Designing a nanobody against an Oerskovia DUF3892 protein

How can a binder grip a surface that mixes small nonpolar side chains with hydroxyl groups and charged arginines? This site on the DUF3892 domain-containing protein from Oerskovia spans strands, loops and part of a helix, and any polar group buried there needs a replacement for the water it loses.

Target sequence: MPFIRAIRTMQLDPDSEDEHPSGEPVEHLVAVLHSVTTTGTTTATSVVGVHRRIMAGERFRTFDERNHHQADVVARTDHHGHRALSTTVDGRTSDHLWRLPRF

Starting nanobody: EVQLVESGGGLVQPGGSLTLSCAASGFTVSSYIMAWYRQAPGKKRELVAAIFVGGDLAYMDSVKGRFTISRDNAKNSVYLQMNSLRAEDTAVYYCARLSPTRFDVDSWGQGTLVTVSS

Here is the predicted structure of the unmutated complex.
């Protein structure tokens, strides 16, 4: 069971000459760093790759080294039909994925 | 010695197509994450497309459906097919090798200029 420990994001269509003035930037997940244990060497995998592995029955969890919090990773399809990921804690939606360190 | 040599850049009209090539030596392209980055004048270098070790692809949103990254392991080369080009695609395009464990660039090519202009 891999632990996702960091995320790589991009801003969606940043047609702005500066930061998004009306609120938080809209981001999408591009890749993750994950590992076999909660520490040690990571592997970089695309969001599409993680999604495919979850749909094939592999279990992924997030792990935050700072507070040791974990969440289950769930494969989702967004409103545009794109593959996406979310996290749950005890079956309830969590933002834990988006609180992980960026790389 | 690791080398990445880009080719295929040039001047093209809006709506046109180009194929960029990246010839790699000193390593096997299938063992690394390979990517194309671009840098427009006055802007930071940004990821355009990546092909992961297992063959999965990632694209920036503005190029999805228009650009295709691919890899030819027999030629040890990576390509970027660019269709429906726009003026905003004008940039120097760089081939890059990324660490499969850290997703950081450890080798850059010299770049090839793509100009999309009437």
């Amino acid at each position: 069971m891999p632990f996702i420990r960091a995320i790589r994001t991009m801003q969606l269509d940043p047609d702005s000459e500066d930061e998004h003035p009306s609120g938080e930037p809209v981001e999408h997940l591009v890749a993750v760093l994950h590992s076999v244990t909660t520490t040690g060497t990571t592997t970089a995998t695309s969001v599409v790759g993680v999604h495919r592995r979850i749909m094939a029955g592999e279990r992924f969890r997030t792990f935050d080294e700072r507070n040791h919090h974990q969440a289950d990773v769930v494969a989702r399809t967004d409103h545009h039909g794109h593959r996406a990921l979310s996290t749950t804690v005890d079956g309830r939606t969590s933002d834990h994925l988006w609180r992980l360190p960026r790389f | 010695e690791v080398q990445l040599v880009e080719s295929g850049g040039g001047l093209v009209q809006p709506g046109g197509s180009l194929t960029l090539s990246c010839a790699a030596s000193g390593f096997t392209v299938s063992s690394y994450i390979m990517a194309w980055y671009r840098q427009a004048p006055g802007k930071k270098r940004e990821l355009v497309a990546a092909i992961f070790v297992g063959g999965d692809l990632a694209y920036m949103d503005s190029v999805k459906g228009r650009f295709t990254i691919s890899r030819d392991n027999a030629k040890n080369s990576v390509y970027l097919q660019m269709n429906s080009l726009r003026a905003e695609d004008t940039a120097v395009y760089y081939c890059a090798r990324l660490s499969p464990t850290r997703f950081d660039v450890d080798s850059w090519g010299q770049g090839t200029l793509v100009t999309v202009s009437s």

All structures and effects on binding here are a prediction model's presumably reasonable guesses, and none is measured. Numbering is sequential along each chain. Every mutant is made from the baseline, the best nanobody so far.

Q: Binder R102, in the CDR3 loop, grazes target L33 and F103. Which direction does binding move with R102->M?

A: Sharply downward, by prediction. No reliable binding mode emerges. This position may prefer a polar residue, though its sparse contacts explain little.

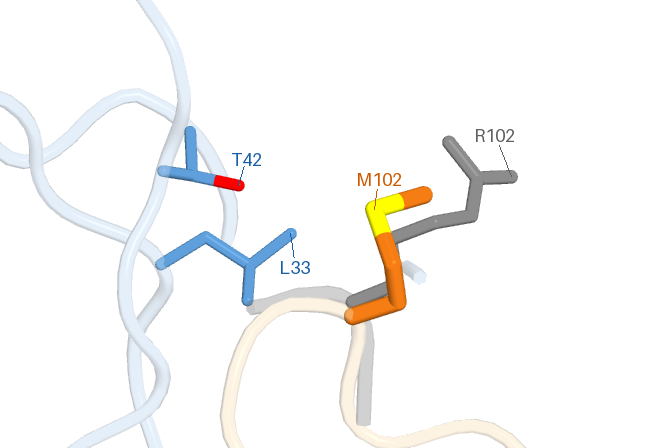
R102->M near target L33 and T42, with the old side chain gray, the new one orange and target residues blue. Dashes in these pictures mark polar contacts in a single prediction; the description keeps to bonds found in a majority of the models.

Q: Binder F103, in CDR3, rests against target R8, A44 and F103. Does F103->M retain, exceed or fall short of baseline binding?

A: It is predicted to exceed it greatly, and becomes the baseline. Methionine keeps target R8 and F103 but loses A44. Binder R102 settles against target L33, while binder T101 loses its packing against target T42. A flexible nonpolar chain may fit here better than a rigid ring.

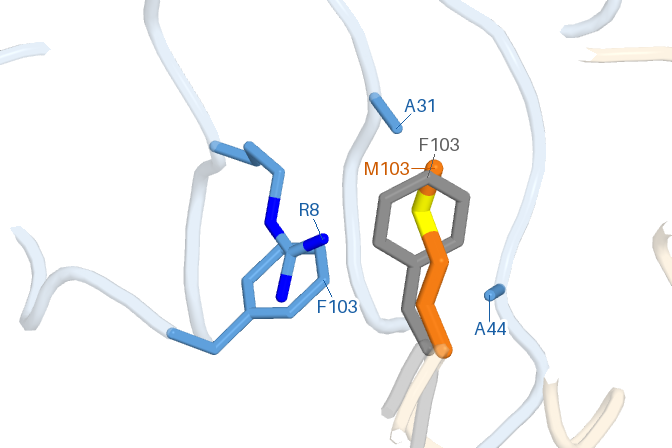
F103->M beside target R8, A31, A44 and F103.

Q: Binder F52, in CDR2, covers target A31, A44, T45 and S46. Does the F52->H mutant hold on as well as before?

A: No, its predicted hold is far weaker, and its placement is uncertain. The smaller, more polar histidine probably suits this alanine-lined patch poorly.

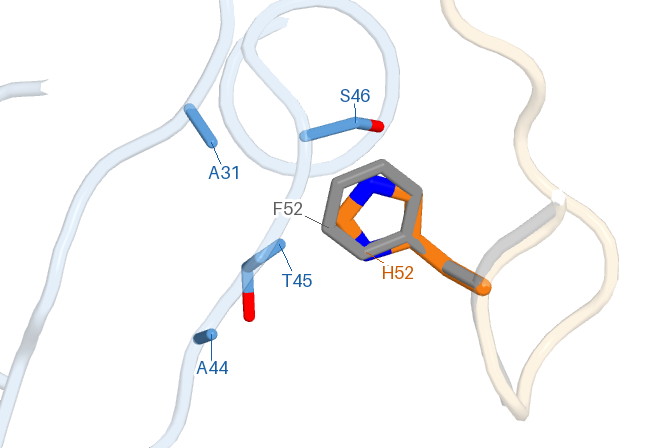
F52->H laid onto the earlier pose, with target A31, A44, T45 and S46.

Q: Binder D56, in CDR2, forms a salt bridge with target R52. Binder T101, in CDR3, contacts target T41 and makes a backbone hydrogen bond to T42. Is D56->L + T101->A stronger or weaker than the baseline?

A: Much weaker in the model, with no dependable docking. Losing the charge pair is a plausible cause, but the two effects cannot be separated.

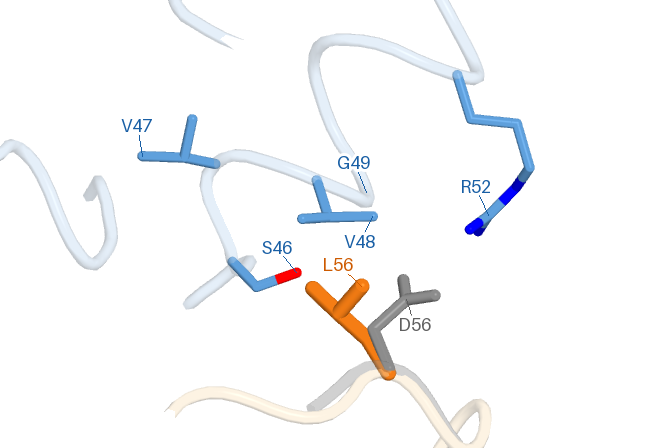
D56->L laid onto the earlier pose, near target S46, G49 and R52.

Q: Binder P100, in CDR3, shares a backbone-to-backbone hydrogen bond with target A44. If the baseline acquires P100->F, where does binding go?

A: Far downward, the model suggests. The bond survives, while binder M103 shifts from target R8 to A44. Proline's rigidity may help shape the loop.

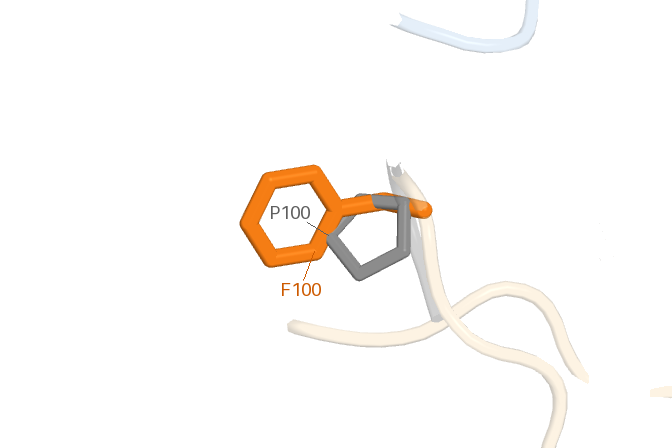
P100->F, with no target residue close enough to draw.

Q: Binder F52 covers the patch around target A31, and binder P100 bonds to target A44. How does F52->M + P100->Y stack up against the baseline?

A: Far behind in predicted binding, with no trustworthy complex. Giving up the flat ring at 52, the loop constraint at 100, or both could be responsible.

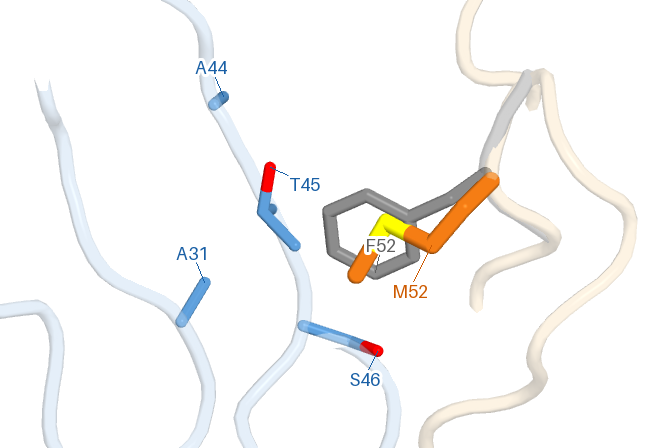
F52->M laid onto the earlier pose, with target A31, A44, T45 and S46.

Q: Binder V53, in CDR2, has no consistent target contact, and binder R102 leans on target L33. Which way does binding move with V53->L + R102->N?

A: Upward in the prediction, and both mutations join the baseline. L53 still has no steady contact, and N102 only brushes target R8, L33 and F103. Binder D56 gains hydrogen bonds to target S46 and its backbone, while binder M103 trades target R8 for A44. The benefit may be indirect, and neither mutation can claim it alone.

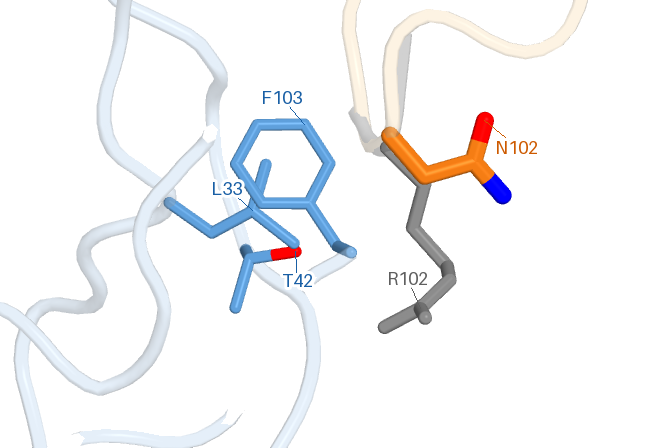
R102->N near target L33, T42 and F103.

Q: Binder I33, in CDR1, skims target A44, while binder A58, in CDR2, skims target V30 and S46. Does I33->Y + A58->F retain, exceed or fall short of baseline binding?

A: It is predicted to fall far short, without a settled orientation. There may be too little room for one or both rings.

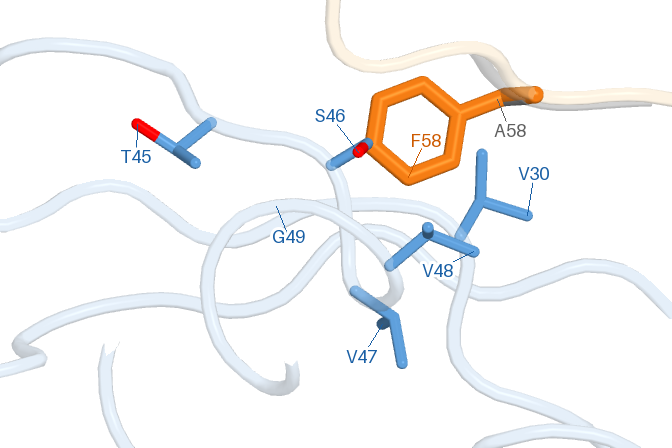
A58->F laid onto the earlier pose, near target V30, S46 and V48.

Q: Binder D56 now hydrogen-bonds to target S46, nestles against S46 and G49, and pairs with R52. Does D56->T hold on equally well?

A: No, the modelled hold is far poorer, and no convincing complex forms. Threonine is uncharged and branched, so it probably cannot reproduce the carboxylate's network.

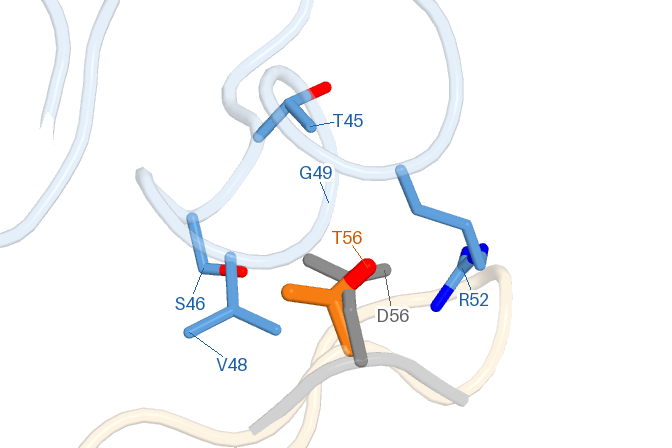
D56->T laid onto the earlier pose, near target S46, G49 and R52.

Q: Binder T101 makes a backbone hydrogen bond to target T42. Is T101->S a stronger or weaker binder?

A: Neither: it is predicted to be about on par, and the baseline keeps threonine. The bond persists, and binder N102 gains contact with target L33. Threonine's methyl group appears dispensable.

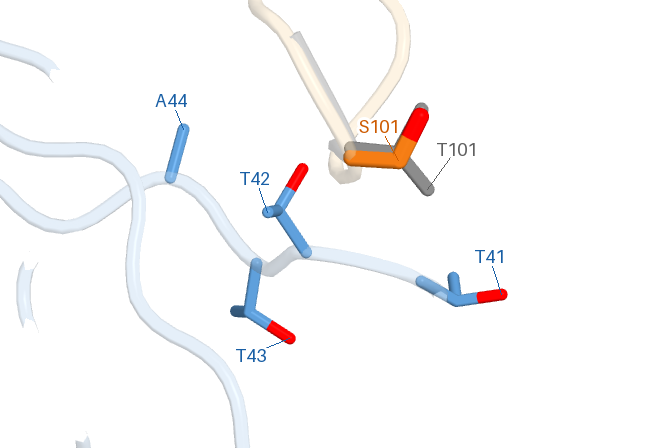
T101->S beside target T41, T42, T43 and A44.

Q: Binder G54, in CDR2, lightly contacts target R52, while binder D56 engages target S46, G49 and R52. If the baseline acquires G54->T + D56->Y, where does binding go?

A: Steeply downward, by prediction, leaving the docking unresolved. Tyrosine removes the negative charge, and threonine may strain a turn suited to glycine; either could contribute.

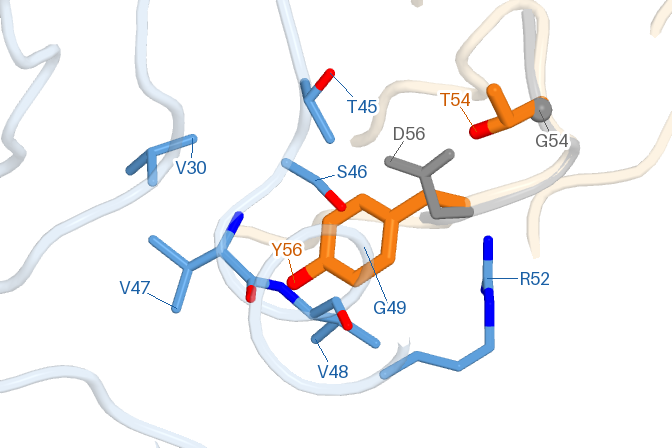
G54->T + D56->Y laid onto the earlier pose, near target S46, G49 and R52.

Q: Binder N102 brushes target R8, L33 and F103, and binder M103 rests on target A44 and F103. How does N102->R + M103->L compare with the baseline?

A: Far behind in computed binding, with no reliable placement. Branched leucine may fit less well than methionine, though the returning arginine clouds that reading.

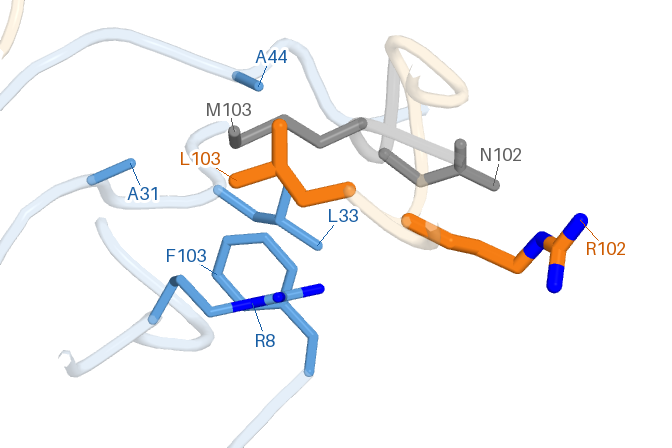
N102->R + M103->L near target R8, L33, A44 and F103.

Q: Binder L57, in CDR2, grazes target S46 and V48, and binder M103 contacts target A44 and F103. Which way does binding move with L57->W + M103->G?

A: Far downward in the model. Tryptophan only skims target S46, V48 and R52. Glycine makes a backbone hydrogen bond to target R8 but loses methionine's packing, a plausible though unisolated cause.

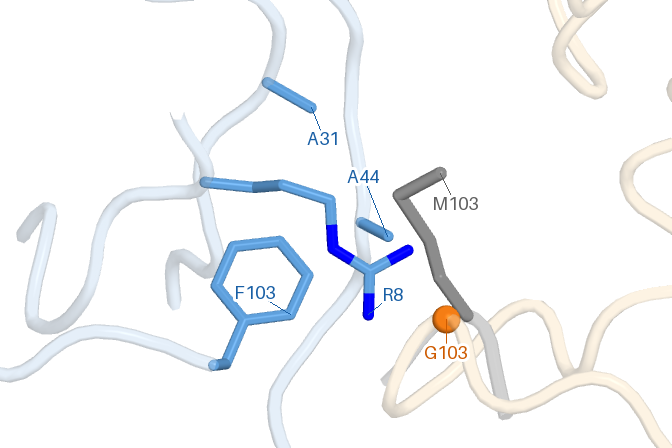
M103->G beside target R8, A31, A44 and F103.

Q: Binder L57 lies at the fringe of target S46 and V48, and binder P100 bonds to target A44. Does L57->N + P100->L retain, exceed or fall short of baseline binding?

A: It is predicted to fall short. Contacts are essentially unchanged and do not explain the drop, although losing proline may loosen the loop.

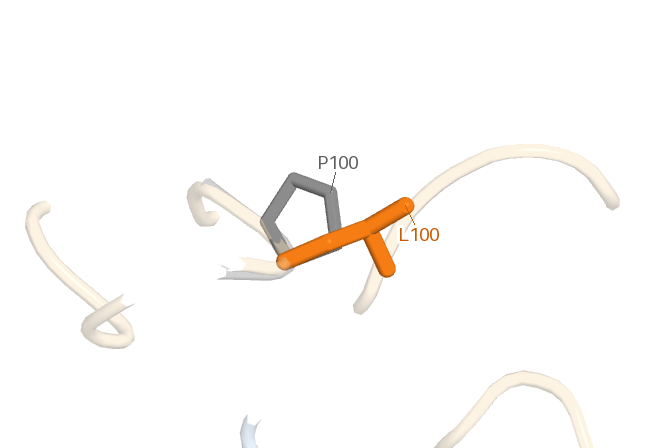
P100->L, with no target residue near enough to show.

Q: Binder D56 links to target S46, G49 and R52. Does D56->H hold on as well as the baseline?

A: No, it is expected to hold far less well, and the model cannot place it securely. A mostly neutral ring is probably a poor partner for the target's arginine.

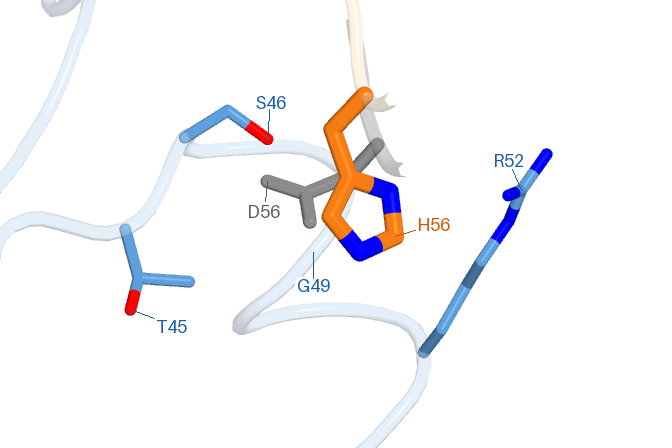
D56->H laid onto the earlier pose, with target T45, S46, G49 and R52.

Q: Binder T101 has its backbone bond to target T42. Is T101->W stronger or weaker?

A: Much weaker, by prediction. Tryptophan keeps the bond and adds contact with target T41, and binder N102 meets target L33. However, binder D56 loses its hydrogen bonds to target S46, suggesting that the bulky ring nudges the nanobody out of alignment.

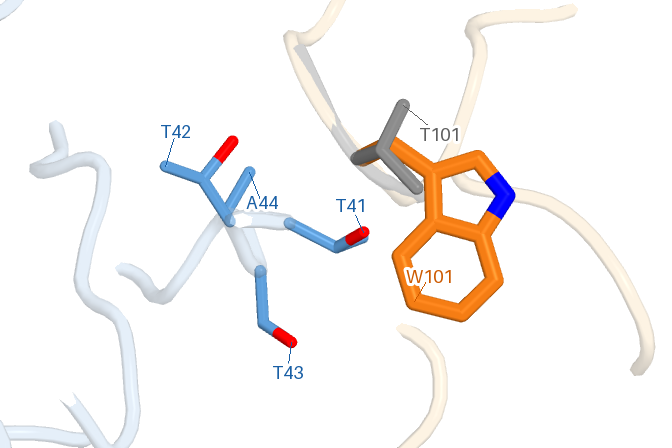
T101->W beside target T41, T42, T43 and A44.

Q: Binder N102 sits loosely by target R8, L33 and F103, and binder M103 presses on target A44 and F103. If the baseline acquires N102->R + M103->F, where does binding go?

A: Far downward, the model suggests. Arginine grazes target L33 and F103, and phenylalanine contacts target R8, A44 and F103. Binder D56 loses its hydrogen bonds to target S46 and its contact with G49, so restoring these CDR3 residues apparently disturbs CDR2, even with L53 present.

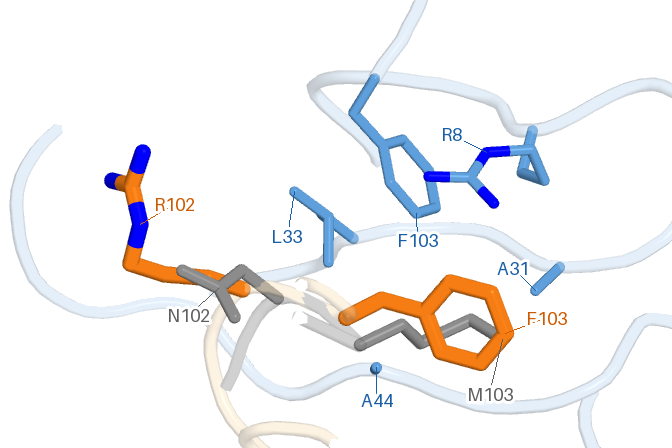
N102->R + M103->F near target R8, L33, A44 and F103.

The best design carries V53->L + R102->N + F103->M. Its interface is confidently modelled, and its predicted binding is far better than the starting nanobody's.

Final sequence: EVQLVESGGGLVQPGGSLTLSCAASGFTVSSYIMAWYRQAPGKKRELVAAIFLGGDLAYMDSVKGRFTISRDNAKNSVYLQMNSLRAEDTAVYYCARLSPTNMDVDSWGQGTLVTVSS

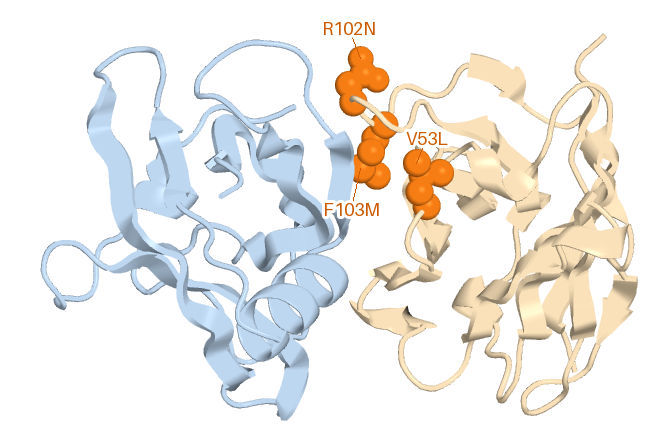
The final complex, with the target pale blue, the binder pale orange and side chains that differ from the start as orange spheres.

The predictions favor a binder with phenylalanine at 52 over target A31, A44, T45 and S46, aspartate at 56 facing target S46 and R52, and flexible methionine at 103 against target A44 and F103. Backbone bonds to target A44 and T42 are best supported by proline at binder position 100 and a small threonine or serine at 101. Binder L53 and N102 are favored as a pair. In the binder's framework, L47 and M60 contact target M10, and D61 hydrogen-bonds to target H28, though alternatives there are untested.

The predictions argue against removing the binder's charge at 56, making 52 polar, replacing the proline, putting methionine at 102 or adding a large ring at 101. Rings at 33 and 58 together also fare badly. Extra local contact appears to be a poor trade when it costs the hydrogen bonds to target S46.